The target was a CBS domain-containing protein from Alphaproteobacteria.

Target sequence: MYRIYSAPAGAEDIPPLERDRLLHKDVADMDEAIGWAAHMSRTGHAVLLIEGDDGTSLGAGEIASALRQRMS

Starting binder sequence: SRREKEELARTLLEMAKGDPEAERLAREIIRGYEEADREGKLEEALLKFARMAAKTDSPKEFFILQAAAVMILRIIKARERAAQ

In silico complex, binder last:
Amino acid sequence: MYRIYSAPAGAEDIPPLERDRLLHKDVADMDEAIGWAAHMSRTGHAVLLIEGDDGTSLGAGEIASALRQRMS
Amino acid sequence: SRREKEELARTLLEMAKGDPEAERLAREIIRGYEEADREGKLEEALLKFARMAAKTDSPKEFFILQAAAVMILRIIKARERAAQ
């Protein structure tokens, strides 16, 4: 199980703890998580973090690299 | 207020434009917002829409639901500031 944390454009006035509690997407596996990150990025959302219950943690830079690889 | 509802409705319906299933969802969200506002339960509506967004398999539903949650949160915050 993976959780993707994102922020829509103009969400700067939402405190981070509140944002993370409210603005996330839950998916079954990492490939699905990267696919959703692509949807979010294409729509102009910031993709901030992907966490897994297996201990996985991808930051924004690692996500951007994964999206770049997927497109190639 | 009526302005808050109208702004929320305009935004959600524009996002759903051209997709009948998305338009149906947007109208359900608008109705749920109005009912929740009338009952003083906007935080409950916010959490419901955020949870629906987290679970949906539809990208269009996700973006509509998350936009609704953000707009409702902003309405709640603006009212809290006005009440001080």

All structures here were computed, as was the direction of every change in binding, and none of it was checked by experiment.

The first design made two edits in the binder's fourth helix, Pro59 to Ile and Phe62 to His. Pro59 had rested against the target's Trp36 and His39, and Phe62 against its Lys25, Trp36 and Met40. The calculation favored the pair, and this design became the parent. Both new residues kept the same partners, although binder Phe63 lost touch with target His39. Isoleucine may cover the target's rings better than proline, while histidine keeps a flat ring but is more polar. Neither edit could be credited alone.

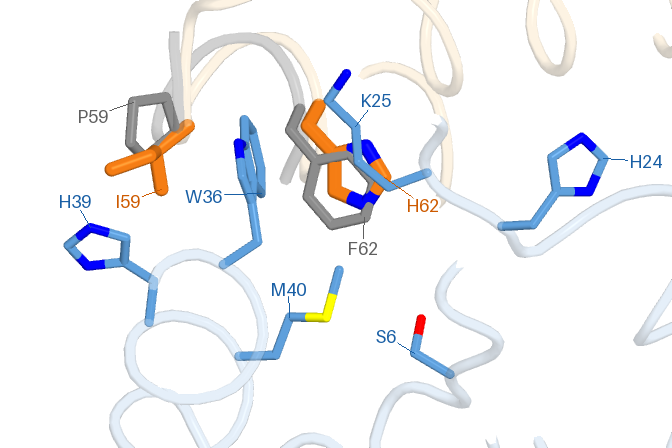
Phe62 to His and Pro59 to Ile near target Lys25, Trp36, His39 and Met40, with old side chains in gray, new ones in orange and target residues in blue. In every panel, a dashed line is a polar contact in that particular model; only those that persist from model to model count as bonds in the text.

Next came Ile59 to Asn with Val70 to Leu. In the parent, Ile59 lay on the target's Trp36 and His39, and Val70 on its Ile14 and Leu23. This design was strongly disfavored. The binder could not be placed reliably, so there were no new contacts to interpret. A polar amide may have suited the rings poorly, or the longer leucine may have crowded its site.

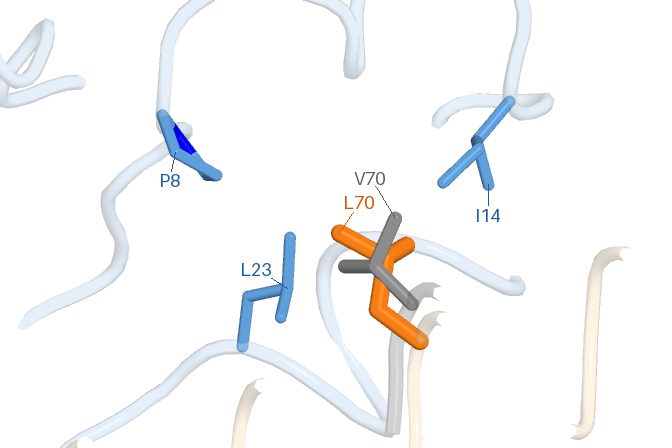
Val70 to Leu, with target Pro8, Ile14 and Leu23.

Asp57 to Ile altered the loop between the binder's third and fourth helices, where the aspartate sat near a like charge, the target's Glu32. The calculation disfavored it. Ile57 only grazed target Trp36, so removing the apparent repulsion left a hydrophobic side chain with little to cover. Aspartate may also have helped shape the loop.

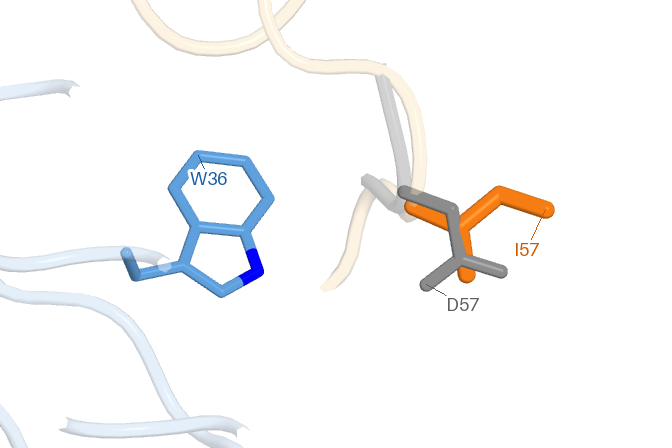
Asp57 to Ile, beside target Trp36.

Another design combined Leu47 to Glu, in the third helix, with Leu73 to Tyr, in the fourth. Leu47 had only brushed the target's Arg21 and Leu22, while Leu73 contacted its Ile14 and Glu18. The design was favored and became the parent. Glu47 formed a salt bridge with Arg21, and Tyr73 kept the old partners while also reaching Leu22. A matched charge and a broader ring plausibly outweighed the losses elsewhere: binder His62 left target Met40, Val70 left Leu23, and Lys77 gave up its salt bridge with Glu18.

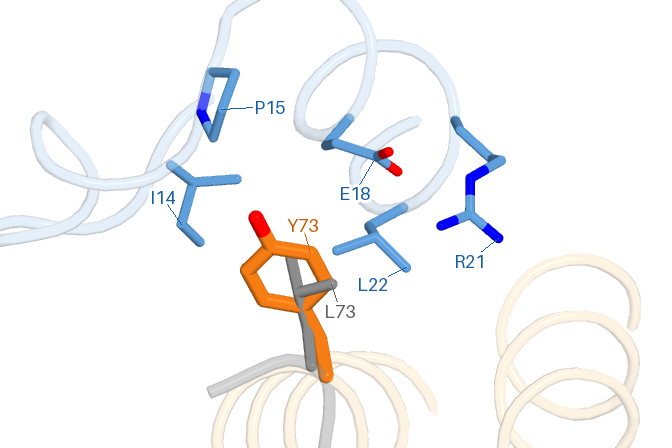
Leu73 to Tyr among target Ile14, Pro15, Glu18, Arg21 and Leu22.

Ala54 to Gln changed a third-helix residue that nestled against the target's His24 and made backbone hydrogen bonds to its Lys25 and Asp26. The calculation came down heavily against it. Glutamine kept the His24 and Lys25 contacts and added a hydrogen bond to the backbone of target Arg21, but the backbone bond with Asp26 disappeared. The longer side chain probably hindered the close approach of the two main chains.

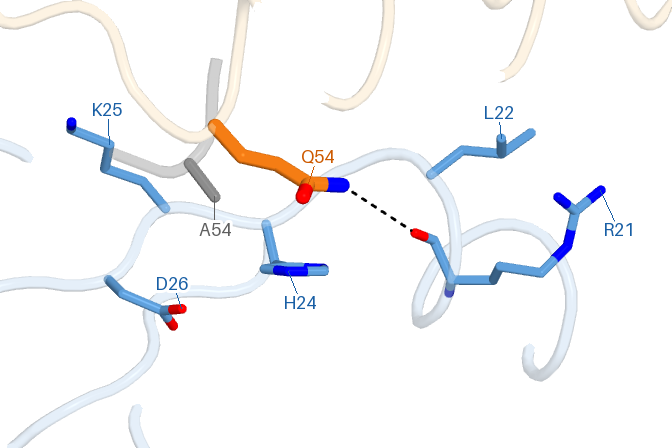
Ala54 to Gln, with target Arg21, His24, Lys25 and Asp26.

Ala54 to Val put a compact, branched side chain at that same spot beside target His24, Lys25 and Asp26. It too was strongly disfavored. Valine touched His24 and Asp26 and still bonded to Lys25, yet the backbone bond with Asp26 was again missing. Even modest extra bulk seemed too much here.

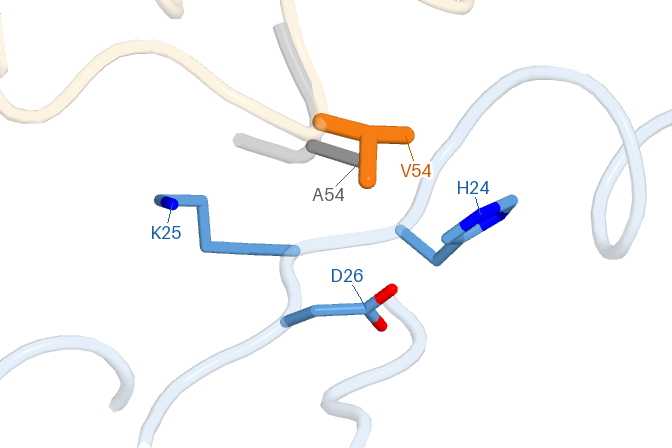
Ala54 to Val, with target His24, Lys25 and Asp26.

Glu43 to Ala was then paired with Tyr73 to Arg. The binder's Glu43 had formed a salt bridge with target Arg21, and Tyr73 had covered target Ile14, Glu18 and Leu22. The calculation disfavored the result by a wide margin. Ala43 made no lasting contact, Arg73 gained a salt bridge with Glu18 but no longer reached Leu22, and the binder shifted on the target. The new charge pair apparently could not replace the old one plus the ring's coverage.

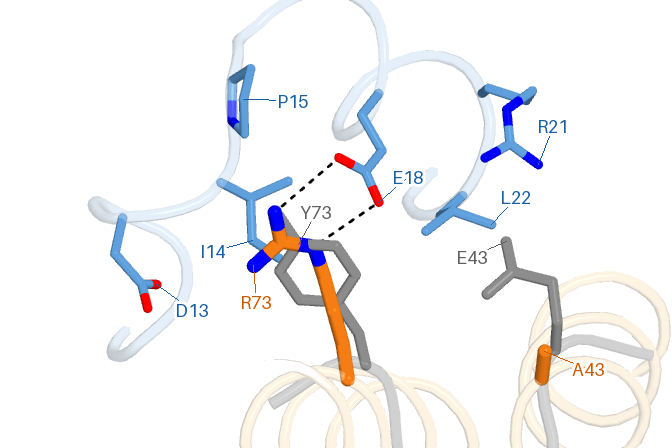
Tyr73 to Arg and Glu43 to Ala, with target Ile14, Glu18, Arg21 and Leu22.

Ala54 to Gly and Phe63 to Val shrank two side chains. Ala54 had adjoined the target's His24, Lys25 and Asp26, and Phe63 had spanned its Met40, Thr43 and His45. This design was heavily disfavored. Gly54 retained only the backbone bond with Asp26, and Val63 reached only His45. Contacts rearranged elsewhere, including a new salt bridge from binder Asp57 to target Lys25, but likely did not make up for the lost nonpolar surface.

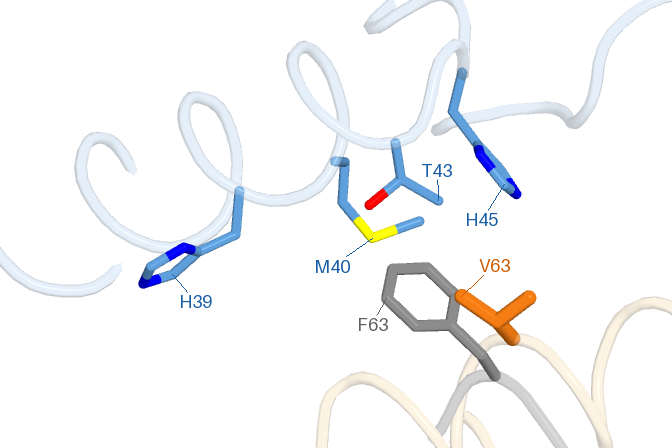
Phe63 to Val, with target His39, Met40, Thr43 and His45.

Ile59 to Asp placed a charge where isoleucine had leaned on the target's Trp36 and His39. The calculation disfavored the edit. Aspartate scarcely met either ring, and binder Phe63 also lost target Thr43 and His45. A short, charged side chain probably covered this aromatic patch poorly, loosening the helix's fit nearby.

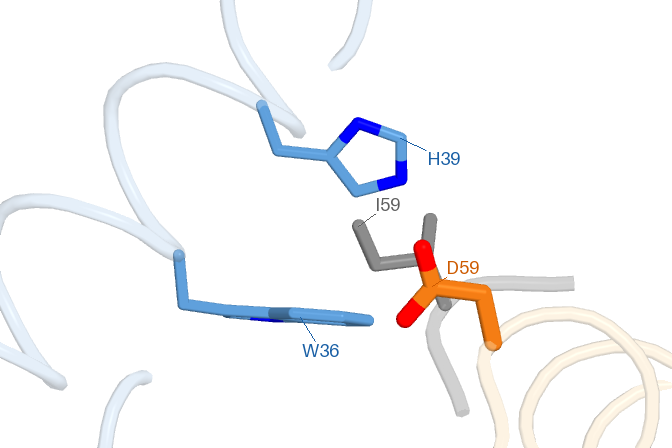
Ile59 to Asp, facing target Trp36 and His39.

Leu46 to Asp replaced a third-helix leucine that lay against the target's Leu22. It was strongly disfavored, and the prediction yielded no trustworthy binding arrangement. The likely cost was exchanging a hydrophobic contact for a carboxylate, which is hard to bury without a polar partner.

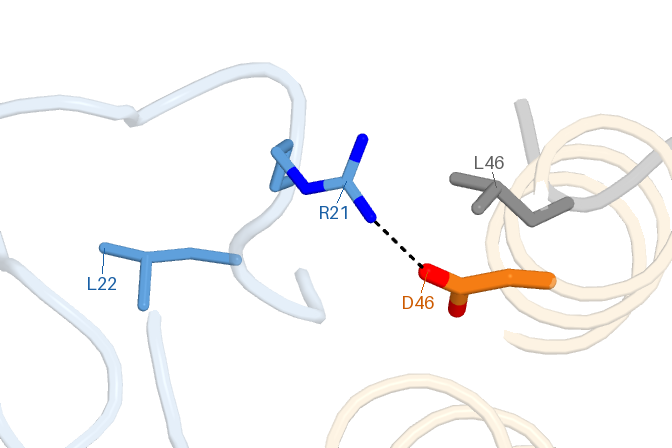
Leu46 to Asp, near target Arg21 and Leu22.

Ala69 to Val enlarged a fourth-helix residue that had made only glancing contact with the target's Leu22. The calculation favored this design, which became the parent. Valine settled against both Leu22 and Leu23 of the target. Elsewhere, binder His62 regained target Met40, Phe63 regained His39 and Val70 regained Leu23. Filling a small hydrophobic gap seemed to seat the whole helix better.

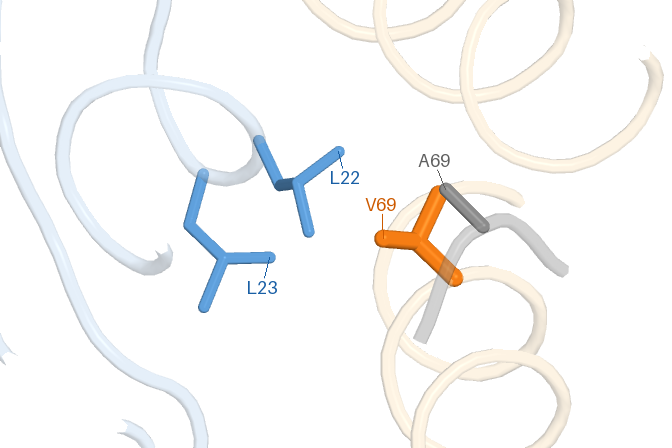
Ala69 to Val, with target Leu22 and Leu23.

The following design joined Ile59 to Gln with Arg74 to Asp. Ile59 had covered the target's Trp36 and His39, while Arg74, in the same helix, had formed a salt bridge with target Asp13 and a hydrogen bond to the backbone of Gly10. The pair was sharply disfavored. The binder adopted a different orientation, with Gln59 making no consistent contact and Asp74 pairing with target Lys25. Weakening both ends of the helix's contact surface probably undid the original placement.

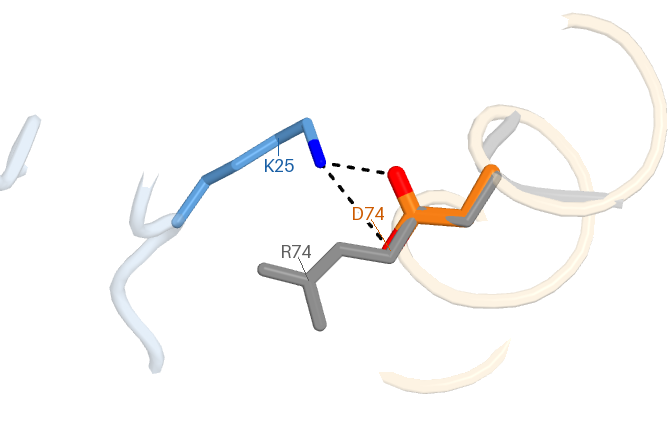
Arg74 to Asp with target Lys25, the old binder overlaid on the new pose.

Lys55 to Ile and Thr56 to Val made neighboring binder residues hydrophobic. Lys55 had lightly touched the target's Lys25, and Thr56, in the loop, had made a backbone hydrogen bond to it. The calculation disfavored the combination. Both new residues bonded to Lys25 through the backbone, which needs no hydrophobic side chain. Binder Val70 and Tyr73 picked up target Gly10 and Pro15, but His62 lost Met40 and Phe63 lost His39 and Thr43, suggesting a less suitable seating of the fourth helix.

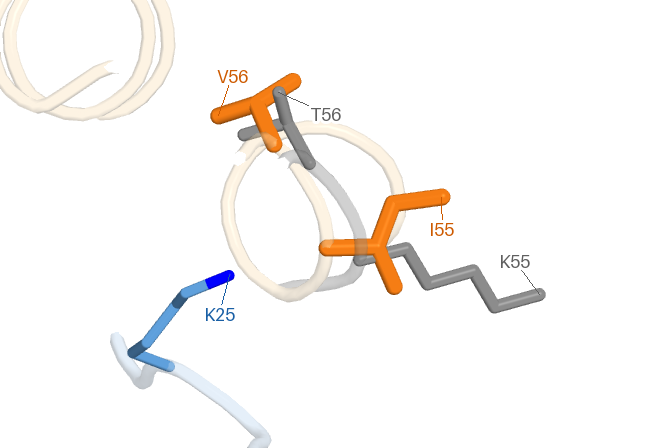
Thr56 to Val and Lys55 to Ile, beside target Lys25.

Glu43 to Asp was combined with Ala54 to Gly. Glu43 had paired with the target's Arg21, and Ala54 had touched its His24 while bonding to Lys25 and Asp26. This design was disfavored by a large margin. Asp43 kept the charge but seemed too short to hold the salt bridge. Gly54 preserved both backbone bonds but lost His24, hinting that alanine's methyl group mattered, though the two effects could not be separated.

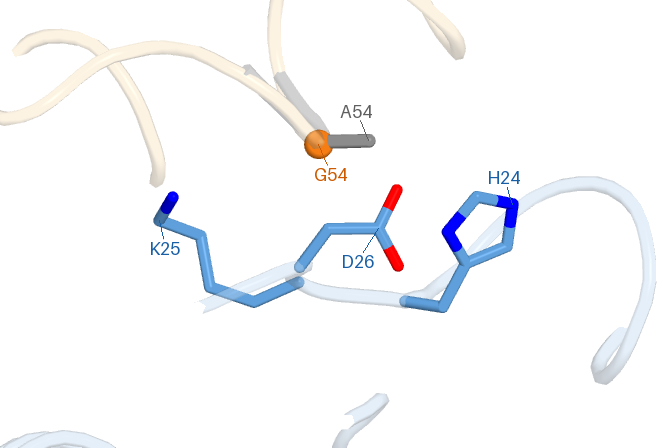
Ala54 to Gly, with target His24, Lys25 and Asp26.

Ala54 to Tyr and Arg74 to Trp introduced aromatic rings where alanine had met the target's His24, Lys25 and Asp26, and arginine its Gly10 and Asp13. The calculation strongly disfavored them. Tyr54 lay against His24 and Lys25 but, like glutamine and valine, lost the backbone bond with Asp26. Trp74 kept the Gly10 bond and touched target Asp13 and Ile14, without a salt bridge. Binder Val69 also lost target Leu22. The added surface was probably a poor trade for those interactions.

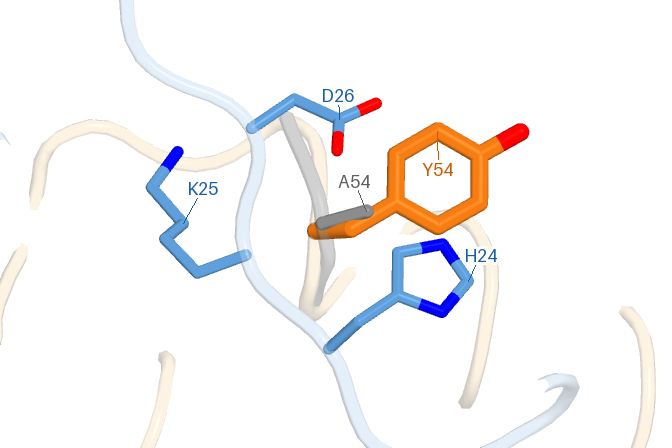
Ala54 to Tyr, with target His24, Lys25 and Asp26.

Val69 to Phe further enlarged the side chain facing the target's Leu22 and Leu23. The edit was heavily disfavored. Phenylalanine touched both leucines, and binder Ala54 and Gln66 gained hydrogen bonds, but binder Leu46 lost target Leu22, Glu47 lost Arg21 and His62 lost Met40. The ring likely overfilled a gap that valine had suited, displacing its neighbors.

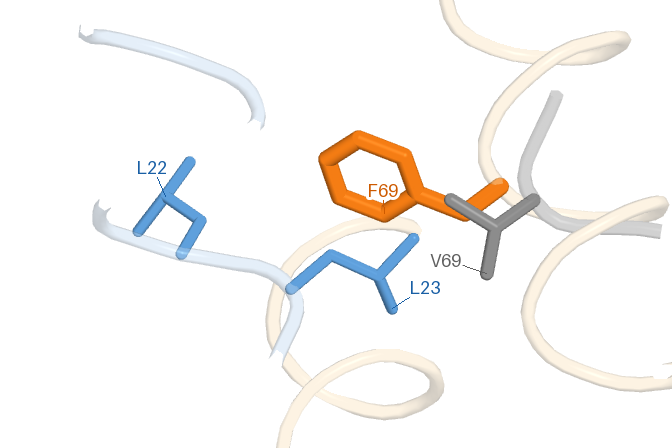
Val69 to Phe, with target Leu22 and Leu23.

Ala50 to Val accompanied Tyr73 to Asn. Ala50, in the third helix, had touched the target's Leu22, and Tyr73 its Ile14, Glu18 and Leu22. The calculation weighed strongly against this design. Both new residues still met Leu22, and Asn73 hydrogen-bonded to Glu18 but lost Ile14. Binder Lys77 recovered its salt bridge with Glu18, while Glu47 lost target Arg21 and Phe63 lost His39. Reduced coverage at position 73 or crowding at position 50 could have been responsible.

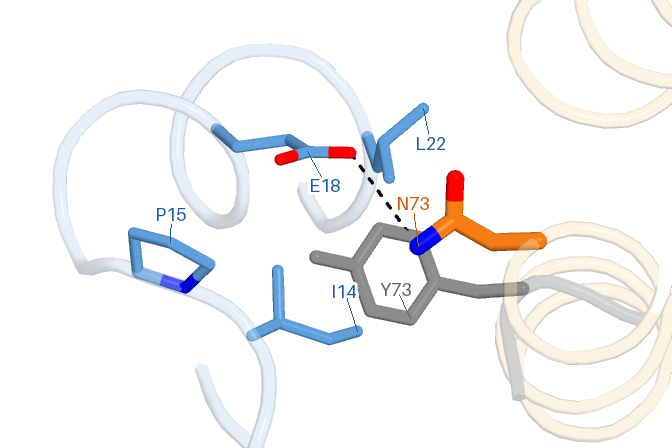
Tyr73 to Asn, with target Ile14, Pro15, Glu18 and Leu22.

Glu47 to Trp and Thr56 to Trp replaced a salt-bridge partner of the target's Arg21 and a residue bonded through the backbone to its Lys25. The calculation neither favored nor disfavored the pair, so the parent stayed. Trp47 lay against target Arg21 and Leu22, and Trp56 kept the backbone bond. Binder Asp57 and Val70 gained contacts, while His62 lost target Met40. New contacts may have roughly balanced those given up.

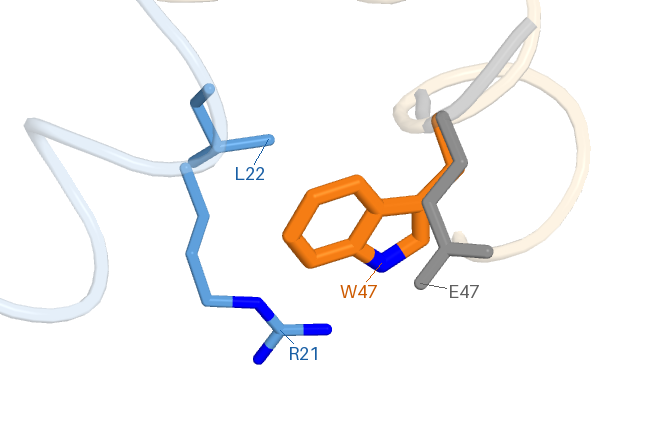
Glu47 to Trp, with target Arg21 and Leu22.

The best design overall carried Leu47 to Glu, Pro59 to Ile, Phe62 to His, Ala69 to Val and Leu73 to Tyr. The calculation favored it strongly over the starting binder, and its interface was predicted with confidence.

Final binder sequence: SRREKEELARTLLEMAKGDPEAERLAREIIRGYEEADREGKLEEALEKFARMAAKTDSIKEHFILQAAVVMIYRIIKARERAAQ

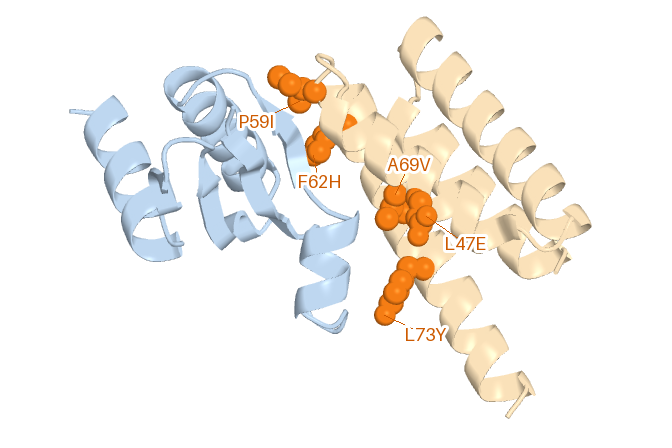
The whole final complex, with the target pale blue, the binder pale orange and side chains that differ from the start as orange spheres.

For this target, the predictions favored a closely fitted hydrophobic center around its Leu22 and Leu23, supplied by binder Leu46, Ala50, Val69 and Val70, with Gln66 alongside and Tyr73 extending to target Ile14 and Glu18. Size mattered, since valine at position 69 was preferred to both alanine and phenylalanine. At position 54 they favored alanine, small enough to allow backbone bonds to target Lys25 and Asp26 while still touching His24. The target's patch from Trp36 to His45 was best served by a nonpolar residue at 59 and rings at 62 and 63.

At the edges, the favored design matched charges: binder Glu43 and Glu47 met target Arg21, and Arg74 met target Asp13. Position 47 also accepted tryptophan when position 56 changed with it, and the evidence for 43, 63 and 74 came only from paired edits. The predictions argued against charge at 46, polar side chains at 59, extra bulk at 54, and replacing Asp57 with a hydrophobic residue. A new hydrogen bond or salt bridge was no guarantee of better predicted binding when it came at the expense of the existing fit.